# A nanobody against a TLDc domain-containing protein

The surface covered by the binder is built mostly from loops, with a few strands among them, and mixes aromatic, polar and charged side chains with a run of glycines. It belongs to a TLDc domain-containing protein from Coregonus. The binder is a 117-residue nanobody. All structures and binding outcomes here are computational predictions, not assay results.

Target sequence: MGGMDCSTSTLTVIRDNYGQVFGAFCPTTLRISLSYYGTGHTFLFSFSPQLQVYEWKFSNSFFVKGSPDYLAFGGGGGLFGLWLDDGLIHGRSQRCDTFDNDVLSSSDDFLINDLEVWAIS

Starting nanobody: QVQLVESGGGLVQSGDSLRLSCTASGRISSIRHTGWYRQAPGKRRELVADIDSDGDTEYADSVKGRFTISRDNTKDTVYLQMNSLKPEDTAVYYCNALLSREPREYWGKGTQVTVSS

In silico complex, binder last:
């Protein structure tokens, strides 16, 4: 993922090994950084069992974290709302402070069968 | 698992200096990032400074030029040198660690820094 200006939004959509569809919306491009970035317009979503959107709870500003080793959305209490490894093979979802989300998959740990990233400008 | 212990907080006057320490124990060889965050009353926790395993650093704009983060690998300790302190720096300061390829972050319990005018 390369960096872009702040006018580009990113929608990440995952279908996992359980057949569940979920992801994240970020109002900026995805990039590697030492710290969290993004804005309060960032949210998580899941289509299982029906569409749920998890918006900012104003608890912290820990929206997106890009590392050489992983990409994560939501944090603050030691757990990530959505965590994807650098190979985009394994992921994990737990309730995080930022979004107070449900686990997005059927299990905390999942394998990524399909991943789409949409740039919206 | 990693445990983080902060020390060095206290009450000081505007213009003073303080040095915070964060000592890590456990699986410390896997730490990718260690950083300092702070939370003032009624505000969200925000980044202050971060240092990665390569020694690259990042600072919040509000502290650039006044605060310095550094690491002593032989002691598994990260320091935050805070110079020219202002009342606006009053907050609980938390140490944070992120490990390589682990879907978890670790936080200390925090240490209070209070800067009087």
């Amino acid at each position: 993922m390369g960096g872009m200006d702040c006018s580009t939004s990113t929608l990440t959509v995952i279908r996992d090994n359980y057949g569940q569809v979920f992801g994240a919306f970020c109002p900026t491009t995805l990039r590697i950084s030492l710290s969290y970035y993004g804005t309060g317009h960032t949210f998580l979503f899941s289509f299982s069992p029906q569409l749920q959107v998890y918006e900012w709870k104003f608890s912290n500003s820990f929206f997106v974290k890009g590392s050489p080793d992983y990409l994560a959305f939501g944090g603050g209490g030691g757990l990530f709302g959505l965590w994807l490894d650098d190979g985009l093979i394994h992921g994990r979802s737990q309730r995080c402070d930022t979004f107070d989300n449900d686990v997005l998959s059927s299990s905390d740990d999942f394998l990524i069968n399909d991943l789409e990233v949409w740039a919206i400008s | 698992q990693v445990q983080l212990v902060e020390s060095g907080g206290g009450l000081v006057q505007s213009g003073d200096s303080l040095r915070l320490s964060c000592t890590a124990s456990g699986r410390i060889s896997s730490i990718r990032h260690t950083g300092w965050y702070r939370q003032a009353p009624g505000k969200r926790r925000e980044l202050v400074a971060d240092i990665d395993s390569d020694g690259d650093t990042e600072y919040a704009d509000s502290v650039k030029g006044r605060f310095t983060i550094s690491r002593d690998n032989t002691k598994d300790t990260v320091y935050l040198q805070m110079n020219s302190l202002k009342p606006e720096d009053t907050a609980v300061y938390y140490c944070n660690a992120l490990l390589s390829r682990e879907p978890r972050e670790y936080w200390g319990k925090g240490t209070q820094v209070t800067v009087s005018s």

Residues are numbered sequentially along each chain, not by an antibody scheme. Each variant is compared with the parent sequence, meaning the best design up to that point.

## 1. p.Glu58Lys and p.Leu99Ile

What p.Glu58Lys and p.Leu99Ile do together is leave predicted binding about as it was. In CDR2, Glu58 rests against target Leu34, which the lysine only grazes. Neither leucine nor isoleucine at CDR3 position 99 holds a lasting contact. New contacts elsewhere, including binder Pro103 against target Phe80, bring no net benefit, and neither edit is kept.

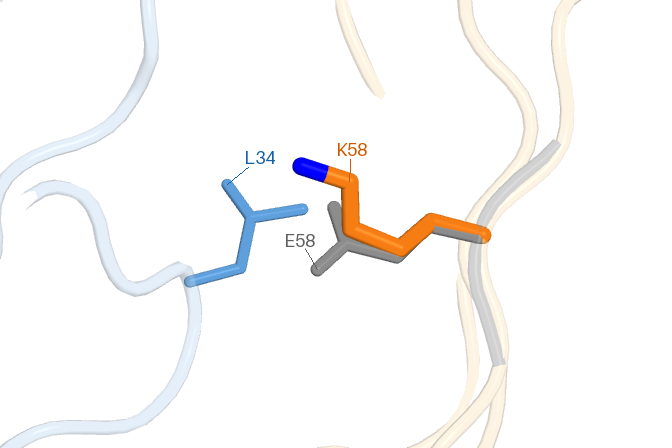
The p.Glu58Lys site beside target Leu34, with the old binder laid onto the new pose; in close-ups the old side chain is gray, the new one orange and target residues blue. Dashes in these pictures mark polar contacts in a single prediction; the description keeps to bonds found in a majority of the models.

## 2. p.Glu105Leu

The verdict on p.Glu105Leu is much poorer predicted binding. Glu105, in CDR3, hydrogen-bonds to target Tyr36, packs against Tyr36, Gly78 and Phe80, and pairs its backbone with that of Gly78. With leucine, no reliable binding mode emerges. Leucine offers a greasy surface but no side-chain hydrogen bonds, which this site appears to need. The glutamate stays.

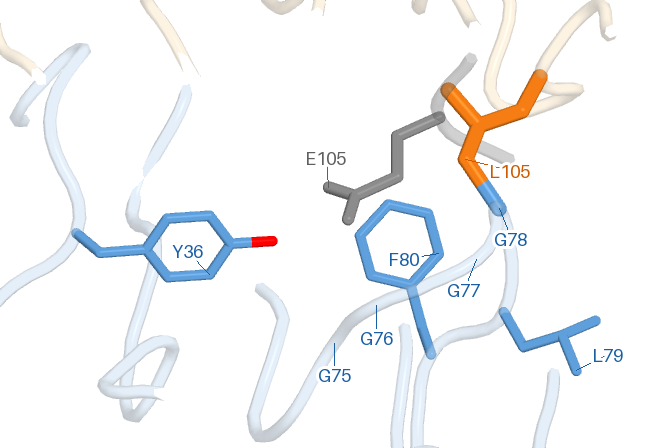
The p.Glu105Leu site with target Tyr36, Gly75 to Gly78, Leu79 and Phe80.

## 3. p.Asp56Arg

For the p.Asp56Arg variant, binding is expected to deteriorate sharply. Asp56, in CDR2, only brushes target Leu34, yet the arginine variant cannot be placed on the target with confidence. So faint a contact does not explain the loss, although added bulk or reversed charge might disturb the loop. The edit is discarded.

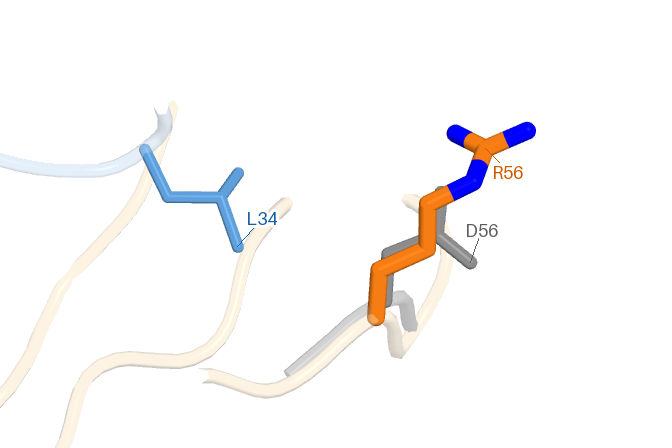
The p.Asp56Arg site next to target Leu34.

## 4. p.Arg101Ser

The edit p.Arg101Ser can be regarded as roughly neutral for predicted binding. At this CDR3 position neither arginine nor serine touches the target consistently, so shortening the side chain probably sacrifices little. Binder Arg44 gains a hydrogen bond to the backbone of target Gly38, without evident effect. The parent sequence stands.

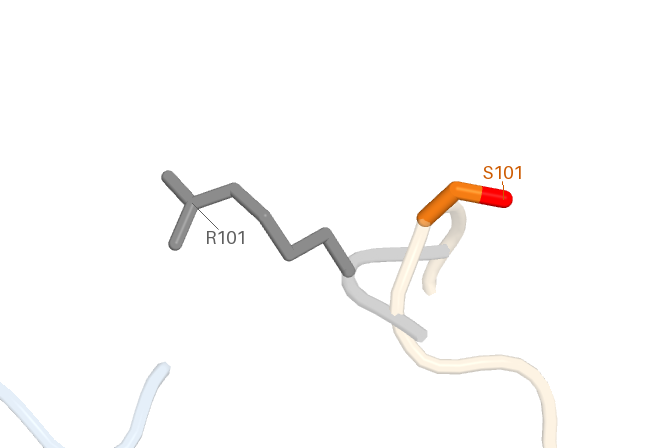
The p.Arg101Ser site, with the old binder laid onto the new pose and no target residue near enough to draw.

## 5. p.Arg32Tyr

Upon p.Arg32Tyr, the complex is predicted to form less readily. Arg32, in CDR1, makes a salt bridge with target Asp69. Tyrosine lies against the same aspartate and hydrogen-bonds to it, but a neutral phenol cannot supply the opposite charge, a plausible reason for the decline. Arginine is retained.

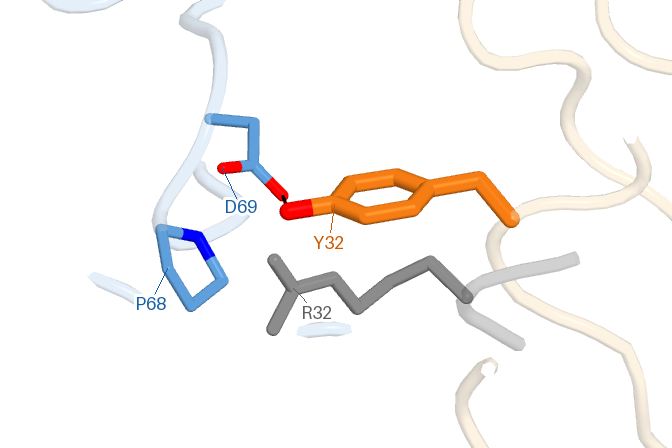
The p.Arg32Tyr site with target Pro68 and Asp69.

## 6. p.Leu98Val

Set against the parent sequence, the p.Leu98Val variant is predicted to bind more tightly. Leu98, in CDR3, makes only glancing contact with target Lys65, Tyr70 and Phe80. Valine settles against Tyr70, and binder His33 gains a hydrogen bond to that tyrosine. The benefit seems to come from a better-seated nonpolar side chain. This variant becomes the parent sequence.

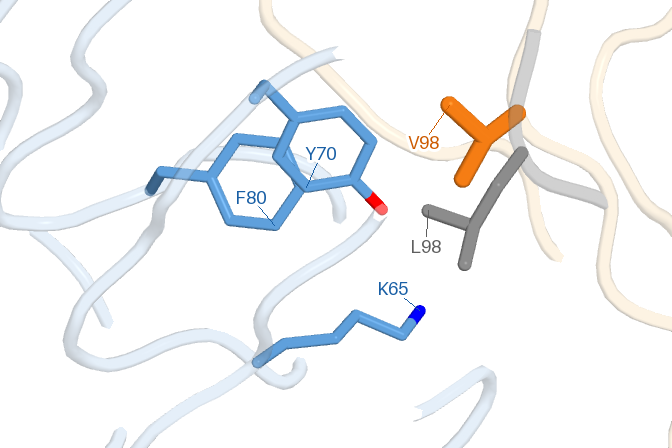
The p.Leu98Val site among target Lys65, Tyr70 and Phe80.

## 7. p.Pro103Asp

What p.Pro103Asp does is greatly reduce predicted binding. Pro103, in CDR3, packs against target Trp83 and Arg92, whereas the aspartate variant has no dependable pose. A carboxylate might seem a natural partner for Arg92, but proline both restrains the backbone and presents a nonpolar ring to the tryptophan. Losing either property could be responsible. Proline remains.

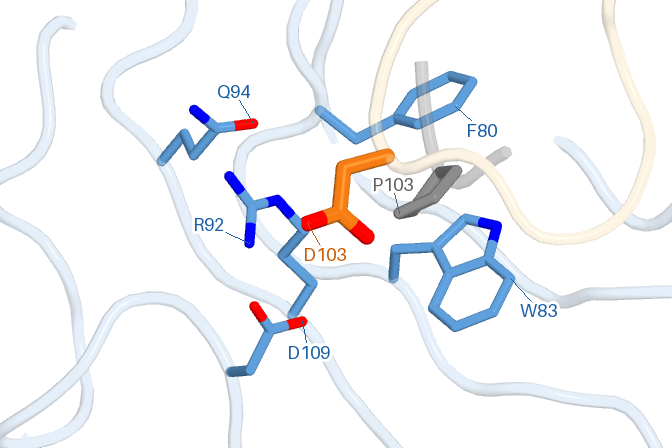
The p.Pro103Asp variant laid onto the earlier design's pose, near target Phe80, Trp83, Arg92, Gln94 and Asp109.

## 8. p.His33Glu

The net result of p.His33Glu is improved predicted binding. His33, in CDR1, leans on target Leu34 and hydrogen-bonds to Tyr70. Glutamate keeps the Tyr70 bond and instead lies along target Lys65, forming a salt bridge with it.

The surroundings adjust too. Binder Glu105 gives up its own salt bridge to Lys65, and binder Glu58 loses a hydrogen bond to the Leu34 backbone, while binder Trp107 gains packing and a hydrogen bond at target Gly76. Position 33 may simply be the better place from which to pair with the lysine. The edit is carried forward.

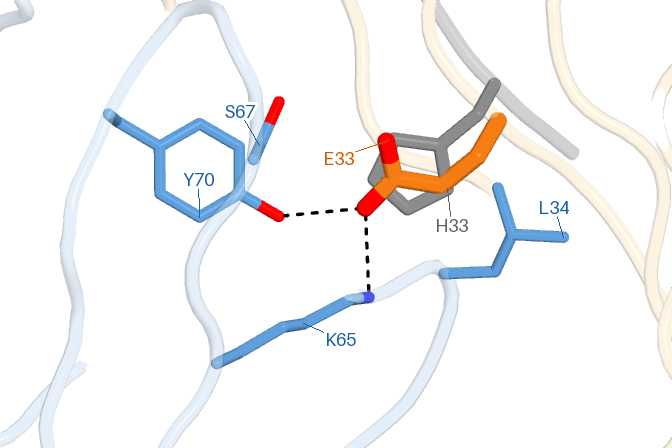
The p.His33Glu site with target Leu34, Lys65, Ser67 and Tyr70.

## 9. p.Arg32Tyr

For p.Arg32Tyr, now made alongside Glu33 and Val98, predicted binding deteriorates steeply. In this parent sequence Arg32 hydrogen-bonds to target Ser67 and packs against Pro68 and Asp69. Tyrosine contacts Asp69 and Tyr70 without that bond. Binder Glu33 also stops packing against target Lys65, and binder Arg45 and Trp107 lose contacts with target Gly76, suggesting that the ring shifts the wider interface. The edit is dropped.

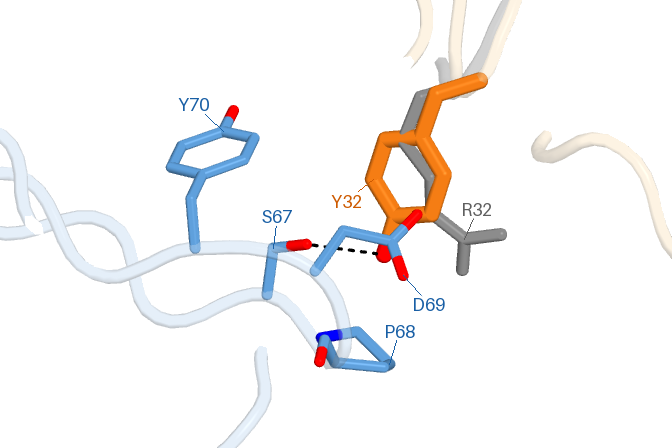
The p.Arg32Tyr site with target Ser67, Pro68, Asp69 and Tyr70.

## 10. p.Arg32Ser

The edit p.Arg32Ser amounts to a downgrade in predicted binding. Serine hydrogen-bonds to target Asp69 but loses arginine's packing on Pro68 and Asp69, while binder Glu33 takes up a hydrogen bond to target Ser67. Since both a small and a large neutral residue fall short, arginine's flexible reach or its positive charge near Asp69 probably matters. Arg32 stays.

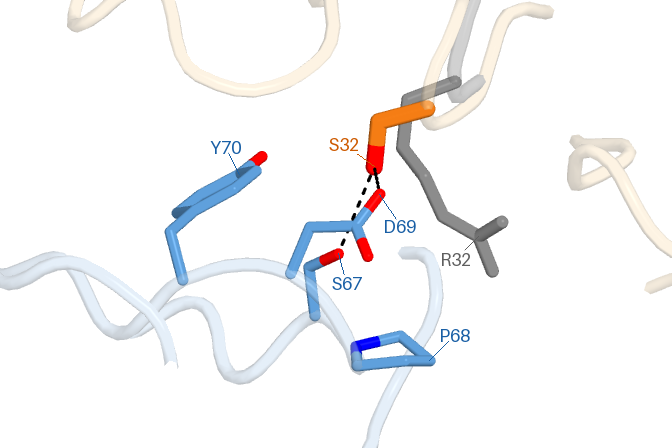
The p.Arg32Ser site with target Ser67, Pro68, Asp69 and Tyr70.

## 11. p.Pro103Tyr

Upon p.Pro103Tyr, the modelled complex forms far less readily. Proline's packing against target Trp83 and Arg92 gives way to an uncertain pose. An aromatic ring could in principle stack on either residue, yet it fails as aspartate does. The site therefore seems to depend on proline's compact shape or backbone restraint, and the parent sequence is unchanged.

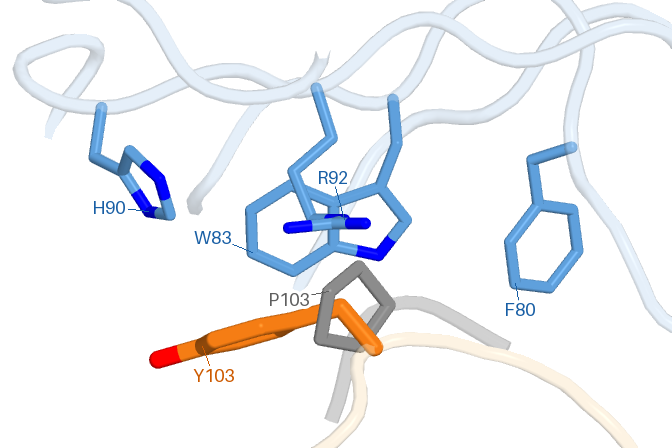
The p.Pro103Tyr site with target Phe80, Trp83, His90 and Arg92.

## 12. p.Arg101Lys

Compared with the parent sequence, the p.Arg101Lys variant is predicted to bind about equally well. Arg101 now forms a salt bridge with target Asp86, whereas lysine finds no stable partner. The bridge appears to be worth little, as is common for charge pairs open to water. With nothing gained, the edit is not adopted.

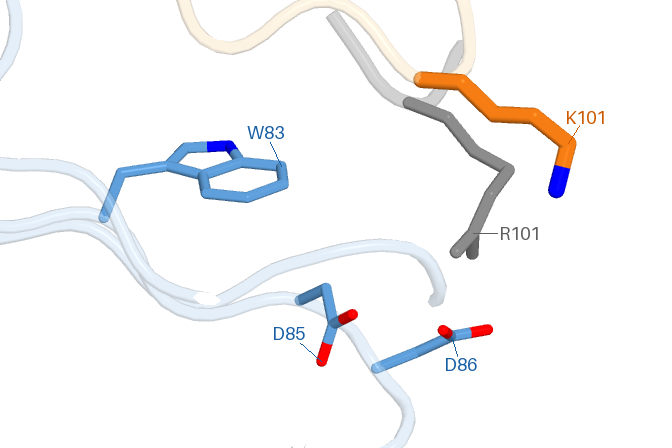
The p.Arg101Lys site near target Trp83, Asp85 and Asp86.

## 13. p.Glu105Leu

What p.Glu105Leu does in the current parent sequence is severely weaken predicted binding. Glu105 here hydrogen-bonds to target Tyr36 and the Gly76 backbone, pairs backbones with Gly78, and packs against Gly78 and Phe80. Leucine again yields no trustworthy pose. Glycine-rich loops leave their backbone accessible, so a polar side chain probably anchors there as a hydrocarbon cannot. Glu105 is kept.

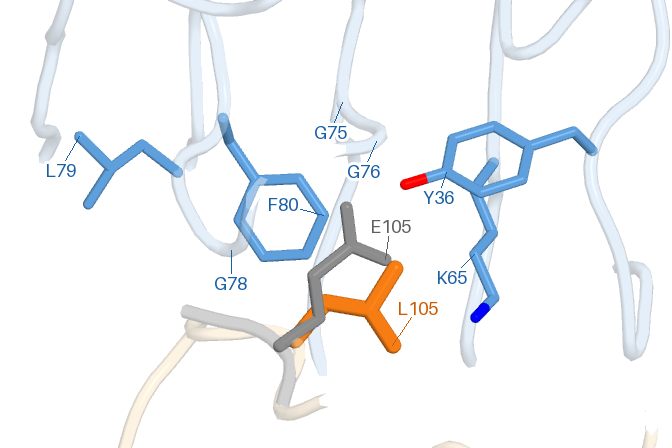
The p.Glu105Leu variant laid onto the earlier design's pose, near target Tyr36, Lys65, Gly76, Gly78 and Phe80.

## 14. p.Thr57Ile

The verdict on p.Thr57Ile is improved predicted binding. Threonine and isoleucine at this CDR2 position both merely skim target Leu34, so the contacts do not account for the gain. An effect on the nanobody's own local structure is possible. The variant becomes the parent sequence.

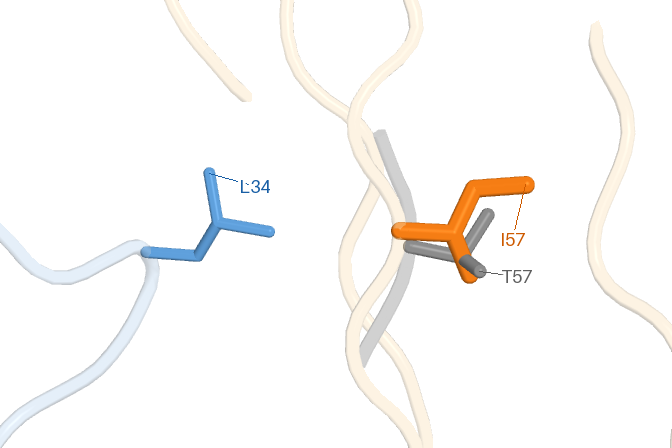
The p.Thr57Ile site near target Leu34.

## 15. p.Glu33Phe

For the p.Glu33Phe variant, binding is expected to fall markedly. Phenylalanine packs against target Leu34 and Ser67, but forfeits the salt bridge to Lys65 and the hydrogen bond to Tyr70. Binder Arg44, Arg45 and Trp107 also lose hydrogen bonds to the target backbone. Nonpolar contact seems a poor substitute for polar pairing here, and the edit is rejected.

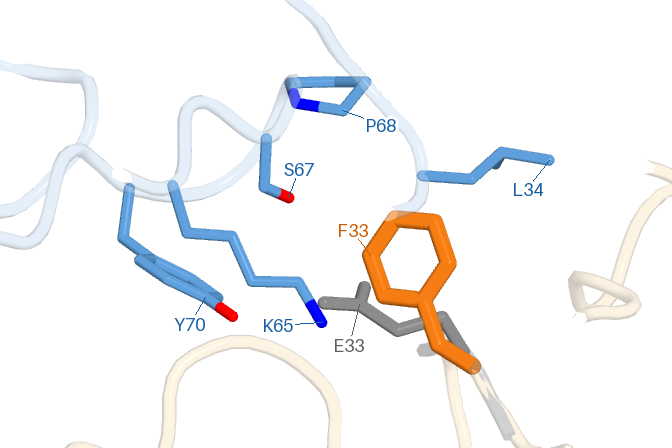
The p.Glu33Phe site with target Leu34, Lys65, Ser67, Pro68 and Tyr70.

## 16. p.Glu33Pro

The edit p.Glu33Pro counts as a major downgrade in predicted binding. Glutamate's links to target Lys65 and Tyr70 are removed, and no convincing pose remains. Like phenylalanine, proline has no polar side-chain group to offer those residues, and it may also distort the local backbone. Glu33 stays.

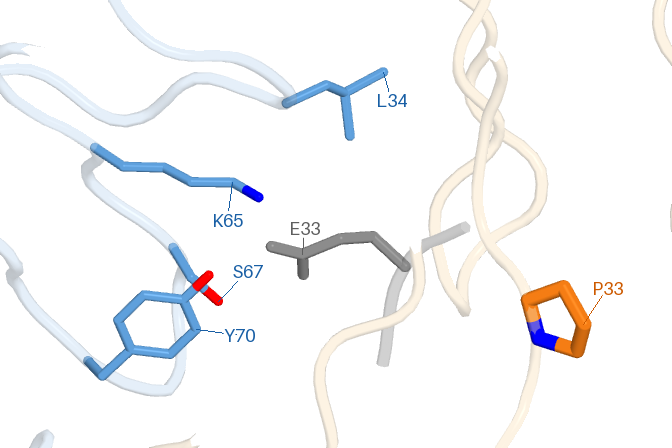
The p.Glu33Pro variant laid onto the earlier design's pose, near target Leu34, Lys65, Ser67 and Tyr70.

## 17. p.Asp52Asn and p.Val98Phe

Upon p.Asp52Asn and p.Val98Phe together, the complex is predicted to form more readily. In CDR2, Asn52 rests on target Leu34 just as aspartate does. At position 98, phenylalanine exchanges valine's contact with target Tyr70 for packing against Tyr36, Lys65 and Phe80, whose rings and aliphatic stem suit an aromatic partner.

Binder Ser100 gains a hydrogen bond to target Asp69, while binder Arg32 stops packing there and binder Glu33 loses its bond to Tyr70. The phenylalanine makes the more visible change, but neither edit is tested alone, so credit cannot be divided. Both are carried forward.

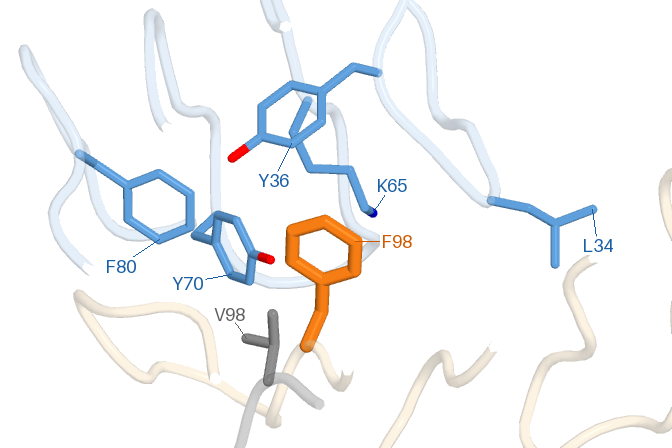
The p.Val98Phe site among target Leu34, Tyr36, Lys65, Tyr70 and Phe80.

## 18. p.Phe98Lys and p.Glu102Gly

Relative to the parent sequence, the variant with p.Phe98Lys and p.Glu102Gly is predicted to bind far more weakly. Phe98 fits against target Tyr36, Lys65 and Phe80, and Glu102, also in CDR3, hydrogen-bonds through its backbone to target Trp83. The variant has no credible pose. Lysine may bring an unwelcome positive charge beside Lys65, and glycine may loosen the loop; either or both could be responsible. Neither is kept.

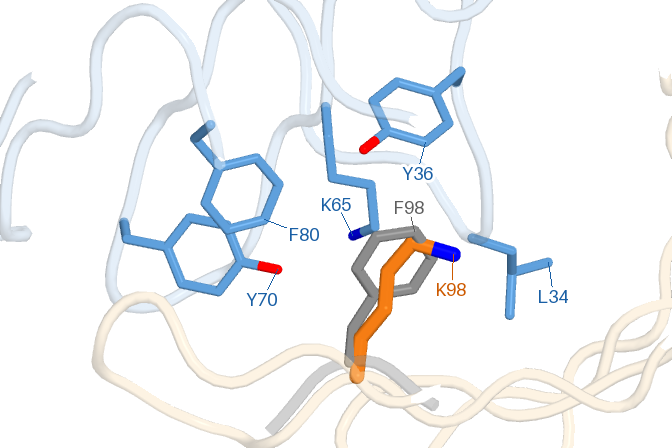
The p.Phe98Lys site, with the variant laid onto the earlier design's pose, near target Leu34, Tyr36, Lys65, Tyr70 and Phe80.

## The resulting design

The best design is variant 17, which differs from the start by p.His33Glu, p.Asp52Asn, p.Thr57Ile and p.Leu98Phe. It is predicted to bind far better than the starting nanobody, and its interface is modelled with confidence.

Final nanobody: QVQLVESGGGLVQSGDSLRLSCTASGRISSIRETGWYRQAPGKRRELVADINSDGDIEYADSVKGRFTISRDNTKDTVYLQMNSLKPEDTAVYYCNAFLSREPREYWGKGTQVTVSS

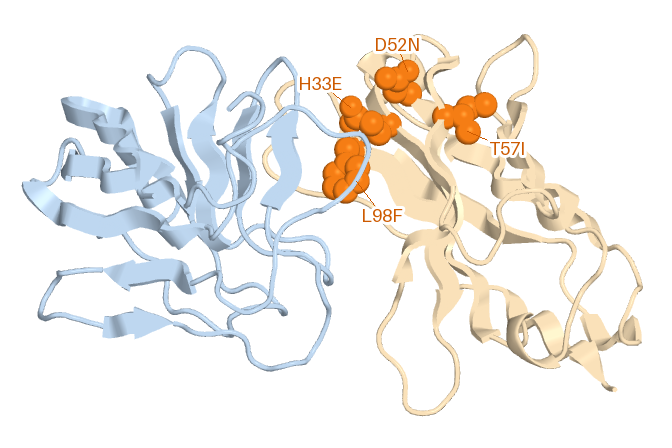
The whole final complex, with the target pale blue, the binder pale orange and side chains that differ from the start as orange spheres.

## What this target wants from a binder

In CDR3, the predictions favor glutamate at position 105, hydrogen-bonding to target Tyr36 and the backbone of Gly76 to Gly78, and proline at 103, against target Trp83 and Arg92. At 98 they favor a well-fitted nonpolar residue: valine improves on leucine, and phenylalanine, accompanied by Asn52, does better still.

In CDR1, they favor glutamate at 33, opposite target Lys65, and arginine at 32, although that arginine has no steady contact in the final model. In CDR2, isoleucine at 57 and aspartate at 56 are preferred for reasons the contacts leave open. Position 101 is tolerant despite its salt bridges.

Further contacts come from binder residues never edited. Tyr37, Arg45 and Trp107 pack against target Phe62, Arg44 lies along the target loop around Phe58, and Leu47 and Asp50 meet target Ser35.

The predictions disfavor leucine at 105, aspartate or tyrosine at 103, phenylalanine or proline at 33, tyrosine or serine at 32, arginine at 56, and lysine at 98 combined with glycine at 102.